The target was a DUF3247 family protein from Xanthomonadaceae.

Target sequence: MGKTAERIHTDRAEIARLESLIARLPNDAHVELTLDDGDVVRGTVAARPTVQVFEDGHGNEGLNALVRLEEVAFDAARTPRDIWVDRIVRIVQLPEL

Starting minibinder sequence: NPLSAMSEEERERLMRLMRFYLRERREALRAGGGELSADDRHFFRIIAREIMRILERYRRRAQ

Predicted complex (target, then binder):
Amino acid sequence: MGKTAERIHTDRAEIARLESLIARLPNDAHVELTLDDGDVVRGTVAARPTVQVFEDGHGNEGLNALVRLEEVAFDAARTPRDIWVDRIVRIVQLPEL
Amino acid sequence: NPLSAMSEEERERLMRLMRFYLRERREALRAGGGELSADDRHFFRIIAREIMRILERYRRRAQ
Repeated sequence: MGKTAERIHTDRAEIARLESLIARLPNDAHVELTLDDGDVVRGTVAARPTVQVFEDGHGNEGLNALVRLEEVAFDAARTPRDIWVDRIVRIVQLPEL
Repeated sequence: NPLSAMSEEERERLMRLMRFYLRERREALRAGGGELSADDRHFFRIIAREIMRILERYRRRAQ
């Protein structure tokens, strides 16, 4: 179902990086995420993401993770946003509001 | 039993991760003459920890 990803990883360094990012995304954390395209998203981590197997569009299998942010800042609809963890370049912990 | 607390989709995701782990580990051992490099050991420890975290999450639901 959510089994397809644009990017998948099997390289040891990237999986270690995914683990380090995930450790900073515990349940209910208030975070600001900076993505690799420069986008900045603020919200609350719904649940700690897990590393899972995905397929790319070429039949290859590899690893990635999705994190869901809720109560995204400046989103009047308050729609949750799913973010690929491998796109995260910076995580800032925010004070509880 | 954590498997009984999982949906079919959740079980499928776990099974895919377990199959990936076993396949990749077997291939790494074959390539290394029966031993894993330090990088391989760390990589497989990460995946094994994820499997255990998934099982622990559903173990708590079954309580």

All structures and effects on binding described here were computed rather than measured.

## Variant 1: E12D and L55F

For the binder in complex with the target, E12D with L55F was predicted to enhance affinity. On the binder's first helix, the shorter Asp12 kept the salt bridge to target Lys3. Position 55, on the second helix, made no lasting contact as leucine or phenylalanine. Binder Arg16 gained packing against target Val53, which may have helped, but neither substitution could be credited alone. This variant became the current lead.

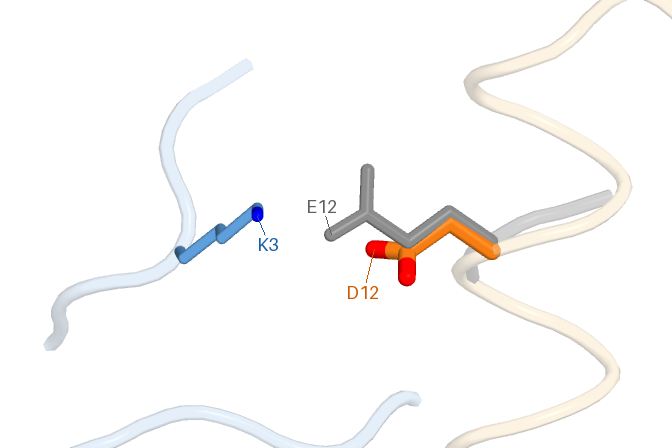
E12D beside target Lys3, with the old side chain in gray, the new one in orange and the target in blue. Dashes in these pictures mark polar contacts in a single prediction; the text follows the consensus of the predictions, so the two can differ.

## Variant 2: R16V and R53S

R16V with R53S gave a much worse binder in the predictions. Binder Arg16 had formed a salt bridge with target Glu55 and lain against Val53 and the like-charged Lys3; valine kept only Val53. On the second helix, Ser53 lost the contact that arginine had made with target Arg48. New contacts elsewhere, including a bridge from binder Arg19 to target Glu61, did not compensate. Losing the Glu55 bridge was a plausible cause, and the lead was retained.

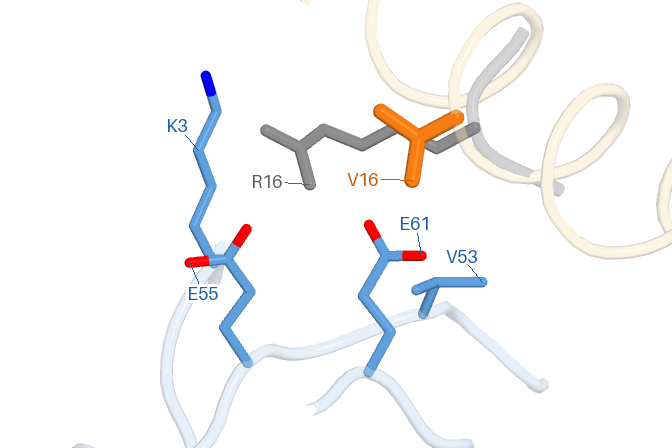
R16V with target Lys3, Val53, Glu55 and Glu61.

## Variant 3: E8P and R13Q

Introducing E8P and R13Q into the first helix left predicted affinity about the same. Binder position 8 had no persistent target contact with either side chain, and perhaps tolerated proline because it lay near the start of the helix. Binder Arg13 had rested against target Gln52, whereas glutamine only grazed Gln52 and Lys3. Neither substitution was kept.

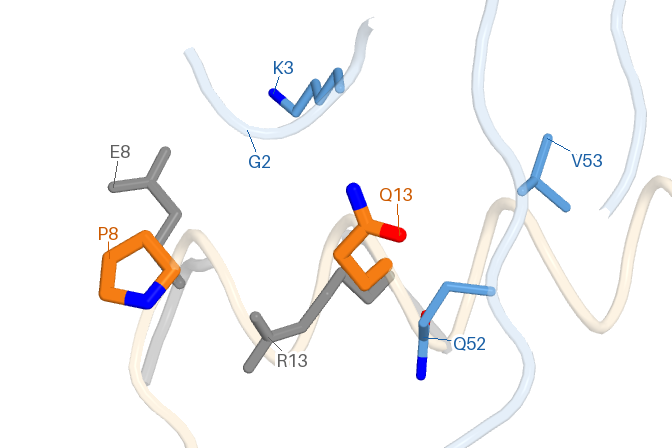
R13Q and E8P with target Gly2, Lys3, Gln52 and Val53.

## Variant 4: E9V and E24A

The variant with E9V and E24A was expected to bind far less strongly. In the binder's first helix, Glu9 had only brushed target Met1, and Glu24 target Arg12; their replacements held no stable contact. Such faint contacts did not explain so large a drop, although removing two negative charges may have weakened longer-range attraction to basic target residues. The lead stood.

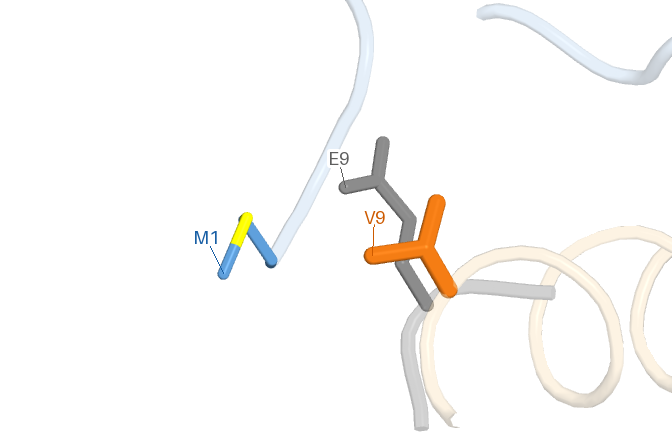
E9V with target Met1.

## Variant 5: R16M and R23H

As for R16M with R23H, the binder ended up with far worse predicted binding. These first-helix arginines had formed salt bridges, Arg16 with target Glu55 and Arg23 with target Glu61. The variant could not be placed reliably on the target, so its contacts were unknown. Methionine is uncharged and histidine mostly so, suggesting that this acidic patch needed positive partners. Both substitutions were discarded.

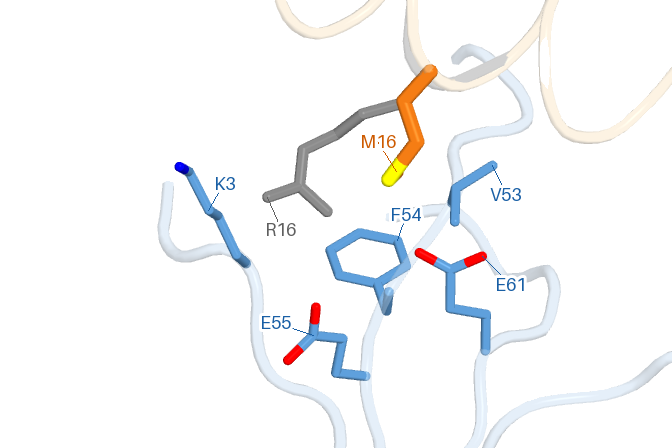
R16M laid onto the lead's pose, with target Lys3, Val53, Glu55 and Glu61.

## Variant 6: R13Q

In the modelled complex, R13Q alone was an affinity-neutral change. Binder Gln13 made a hydrogen bond to target Gln52 in place of arginine's packing, while binder Arg16 lost its packing against target Lys3. Position 13 therefore seemed not to require a positive charge. The current lead kept its arginine.

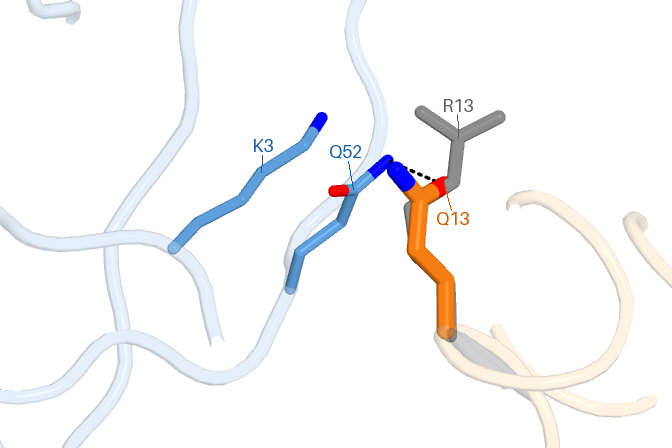
R13Q with target Lys3 and Gln52.

## Variant 7: E10D and D39E

E10D with D39E yielded a better predicted binder. Both substitutions preserved charge. First-helix position 10 still had no regular target partner, and second-helix Glu39 lay against target Arg12 as aspartate had. The gains appeared elsewhere: binder Glu24 formed a salt bridge with target Arg12, and binder Glu50 settled against target Thr50. A small shift in fit may have been responsible. Both substitutions entered the current lead.

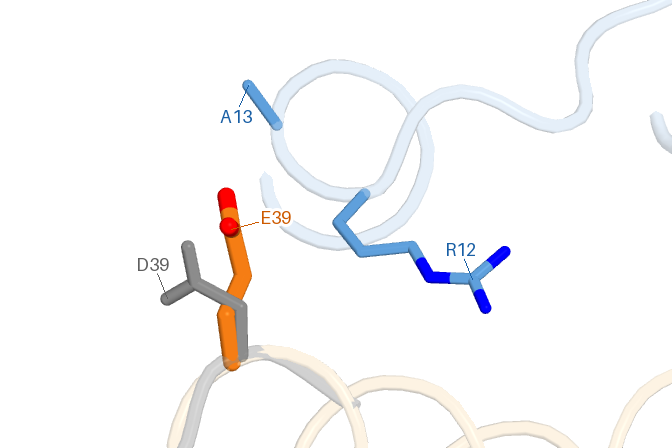
D39E with target Arg12 and Ala13.

## Variant 8: D40E and I47Y

Putting D40E and I47Y into the second helix sharply lowered computed affinity. Binder Asp40 had formed a salt bridge with target Arg12, and binder Ile47 had touched target Leu63. No dependable binding arrangement emerged for the variant. A bulky tyrosine may have crowded the hydrophobic contact, or the longer acid may have misaligned the bridge. The lead was unchanged.

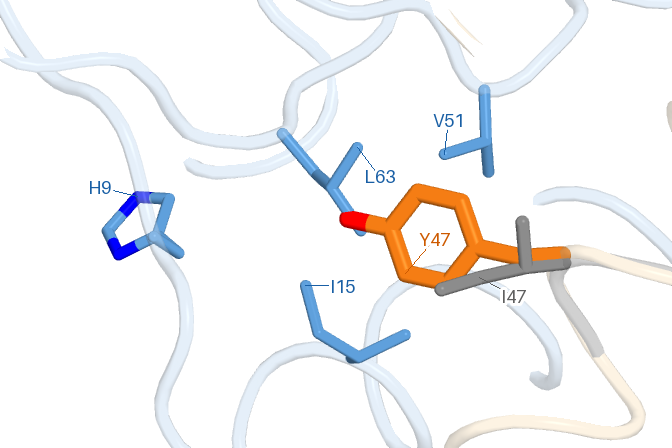
I47Y laid onto the lead's pose, with target His9, Ile15, Val51 and Leu63.

## Variant 9: R13K and E50K

The variant carrying R13K and E50K was predicted to bind much more weakly. Binder Arg13 had hydrogen-bonded to target Gln52, and second-helix Glu50 had rested on target Thr50 and Val51; afterwards the binder's placement was uncertain. Since position 13 had tolerated glutamine, the charge reversal was the likelier cause. It put a positive group near target Arg48, the salt-bridge partner of Glu50 in the starting design. Neither change was kept.

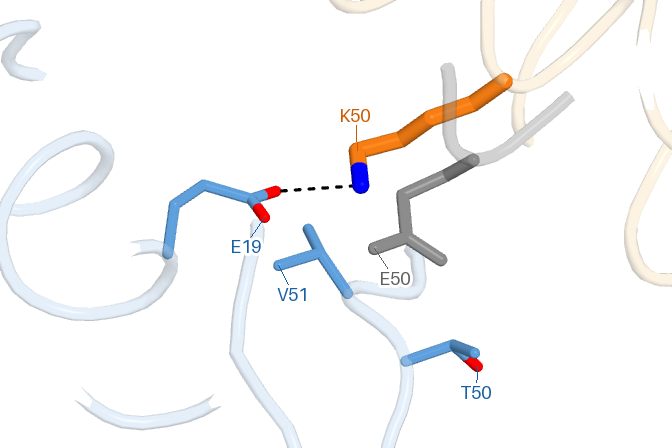
E50K with target Glu19, Thr50 and Val51.

## Variant 10: F20I and F43M

With F20I and F43M, modelled binding ended up far worse. Binder Phe20, on the first helix, had covered target Thr10, Val53 and Leu63, while Phe43, on the second, had met target Arg12, Ile15 and Leu63. The variant had no well-defined position on the target and was dropped. Both replacements were hydrophobic, which suggested that the size and flat shape of at least one ring mattered.

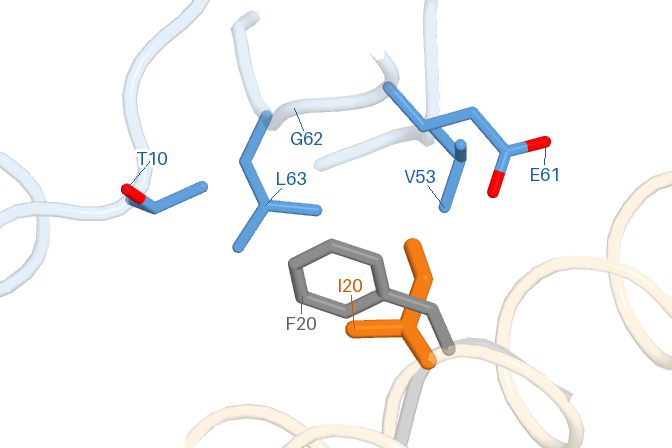
F20I laid onto the lead's pose, with target Thr10, Val53, Glu61, Gly62 and Leu63.

## Variant 11: H42T and R59M

H42T with R59M, both in the second helix, was computed to be affinity-neutral. Binder His42 had only skimmed target Ala16 and Glu19, and threonine made no sustained contact. Binder position 59 had none before or after. Little was lost or gained at the interface, and the current lead stayed.

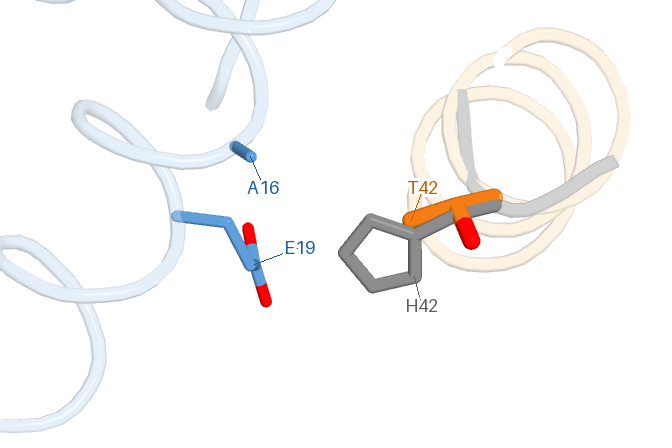
H42T with target Ala16 and Glu19.

## Variant 12: F43D and R49K

F43D with R49K produced a far poorer binder in the predictions. Binder Phe43 had nestled against target Arg12, Ile15 and Leu63, and Arg49, on the same helix, had formed a salt bridge with target Glu19. The variant gave no trustworthy complex and was rejected. Burying a small charged group against hydrophobic residues is costly, so aspartate was the stronger suspect, although lysine's effect was not isolated.

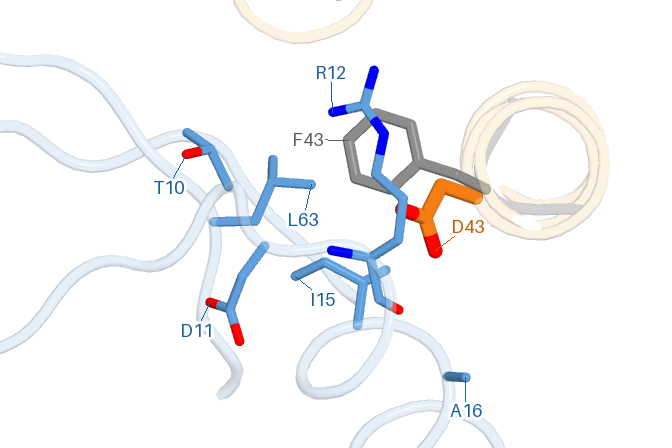
F43D laid onto the lead's pose, with target residues including Arg12, Ile15 and Leu63.

## Variant 13: R13Q and R19A

Introducing R13Q and R19A into the first helix roughly maintained predicted affinity. Binder Gln13 still leaned on target Gln52, but its hydrogen bond went to the backbone of target Val53 instead. Binder position 19 lacked a consistent contact in either form. Added contacts elsewhere, including a bridge from binder Arg16 to target Glu61, brought no net advantage, and the pair was not carried forward.

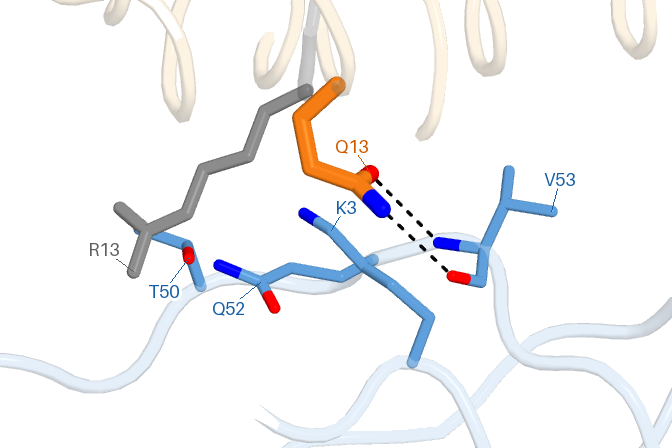
R13Q with target Lys3, Thr50, Gln52 and Val53.

## Variant 14: I47V and E50R

The variant with I47V and E50R was expected to bind far less tightly. Binder Ile47 had contacted target Leu63, and binder Glu50 target Thr50 and Val51; the new contacts could not be assigned reliably. As with E50K, a positive charge at position 50 may have been repelled by target Arg48, though the smaller valine could also have loosened the packing. The lead remained.

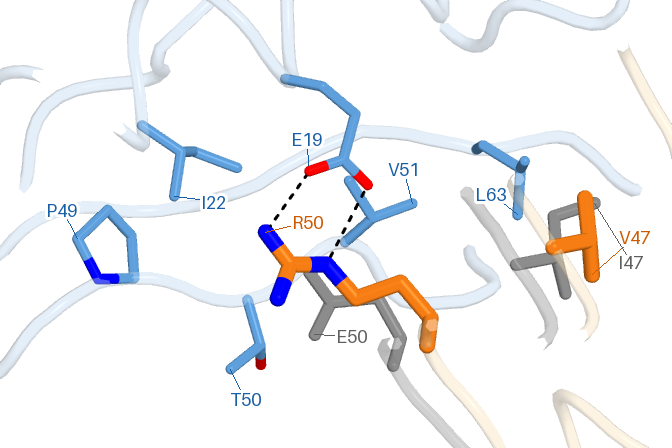
E50R and I47V with target residues including Glu19, Thr50, Val51 and Leu63.

## Variant 15: H42N

As for H42N, the binder ended up with better predicted binding. Histidine had lightly touched target Ala16 and Glu19, whereas asparagine brushed only Ala16. Nearby, binder Arg45 gained a salt bridge to target Glu19, and on the other helix Leu17 packed against target Val53. Simply removing histidine seemed insufficient, because threonine, tested alongside R59M, had brought no gain. Asparagine may have specifically favored the new arrangement, and it joined the current lead.

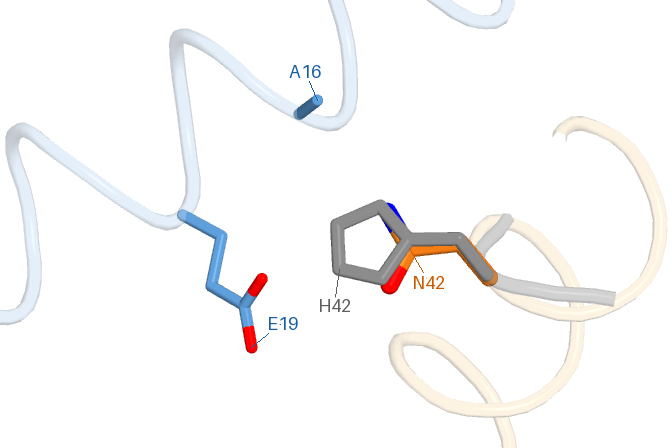
H42N with target Ala16 and Glu19.

## Variant 16: R53E

In the predicted complex, R53E was neutral for affinity. Binder Arg53 had lain against target Arg48 despite their like charges, and glutamate replaced that contact with a salt bridge. Lost packing or the cost of shedding water may have offset the attraction. The substitution was not adopted.

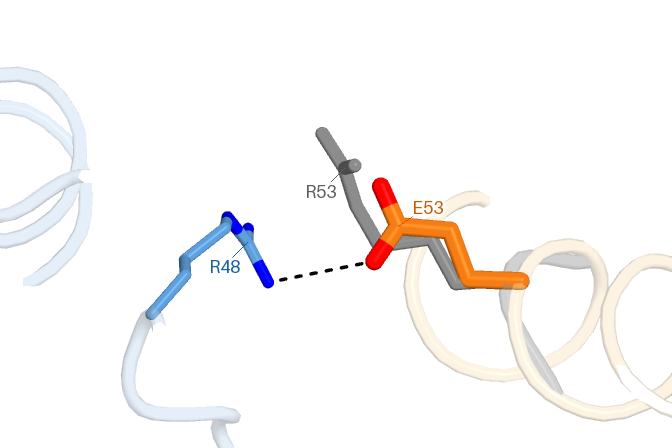
R53E with target Arg48.

## Variant 17: L17F and I46K

L17F with I46K made a much weaker binder by prediction. First-helix Leu17 had sat against target Val53, and second-helix Ile46 against target Ile15 and Glu19. The variant's binding geometry was unresolved. Phenylalanine may have been too large, or lysine's charge unwelcome beside target Ile15, even with Glu19 nearby. The lead was kept.

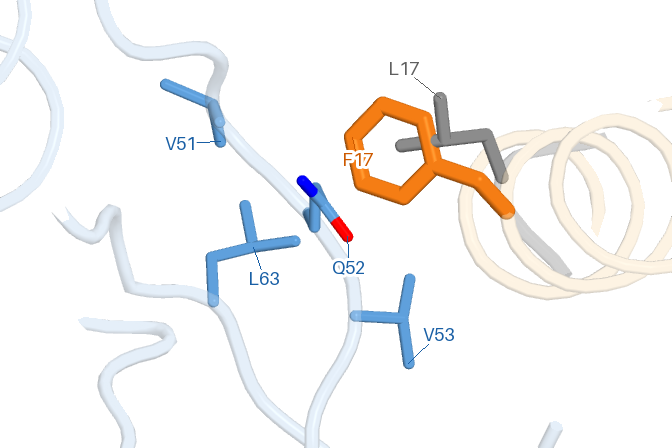
L17F laid onto the lead's pose, with target Val51, Gln52, Val53 and Leu63.

## Variant 18: F20L

Introducing F20L into the binder greatly lowered its predicted affinity. Phe20 had spanned target Thr10, Val53, Glu61, Gly62 and Leu63, but leucine reached only Leu63. Binder Glu50 also lost a salt bridge to target Arg48. This single substitution isolated the importance of position 20 and, consistent with the variant containing F20I, suggested that a smaller aliphatic group could not replace the broad ring. Phenylalanine stayed.

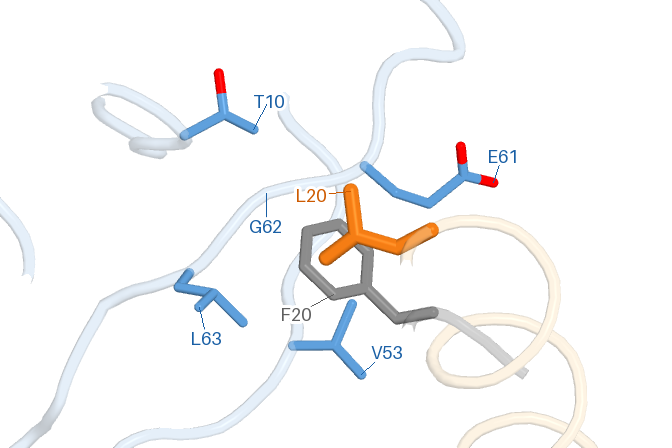
F20L with target Thr10, Val53, Glu61, Gly62 and Leu63.

## The resulting design

The best design was variant 15, carrying E10D, E12D, D39E, H42N and L55F. It was predicted to bind far better than the starting design, with a confidently modelled interface.

Final sequence: NPLSAMSEEDRDRLMRLMRFYLRERREALRAGGGELSAEDRNFFRIIAREIMRIFERYRRRAQ

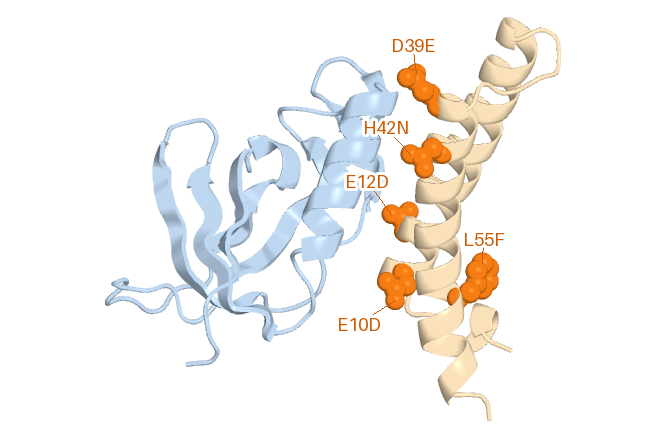
The final complex, with the target in pale blue, the binder in pale orange and the substituted side chains as orange spheres.

The predictions favored a hydrophobic center over target Ile15, Val53 and Leu63. Binder Phe20 was its best-established part. Paired substitutions also supported keeping an aromatic Phe43 and the aliphatic Leu17, Ile46 and Ile47.

Around that center, they favored complementary charges: binder Arg16 and Arg23 facing target Glu55 and Glu61, binder acids at 24, 39 and 40 around target Arg12, binder Arg45 and Arg49 facing target Glu19, and binder Glu50 near target Arg48. Asparagine was preferred at binder position 42, while position 13 accepted glutamine and position 53 either charge.

Above all, the predictions argued against shrinking binder Phe20. With less certainty about individual causes, they also disfavored charges in the hydrophobic center, bulkier residues at 17 or 47, a positive residue at 50, and removal of the arginines at 16 and 23 or the glutamates at 9 and 24.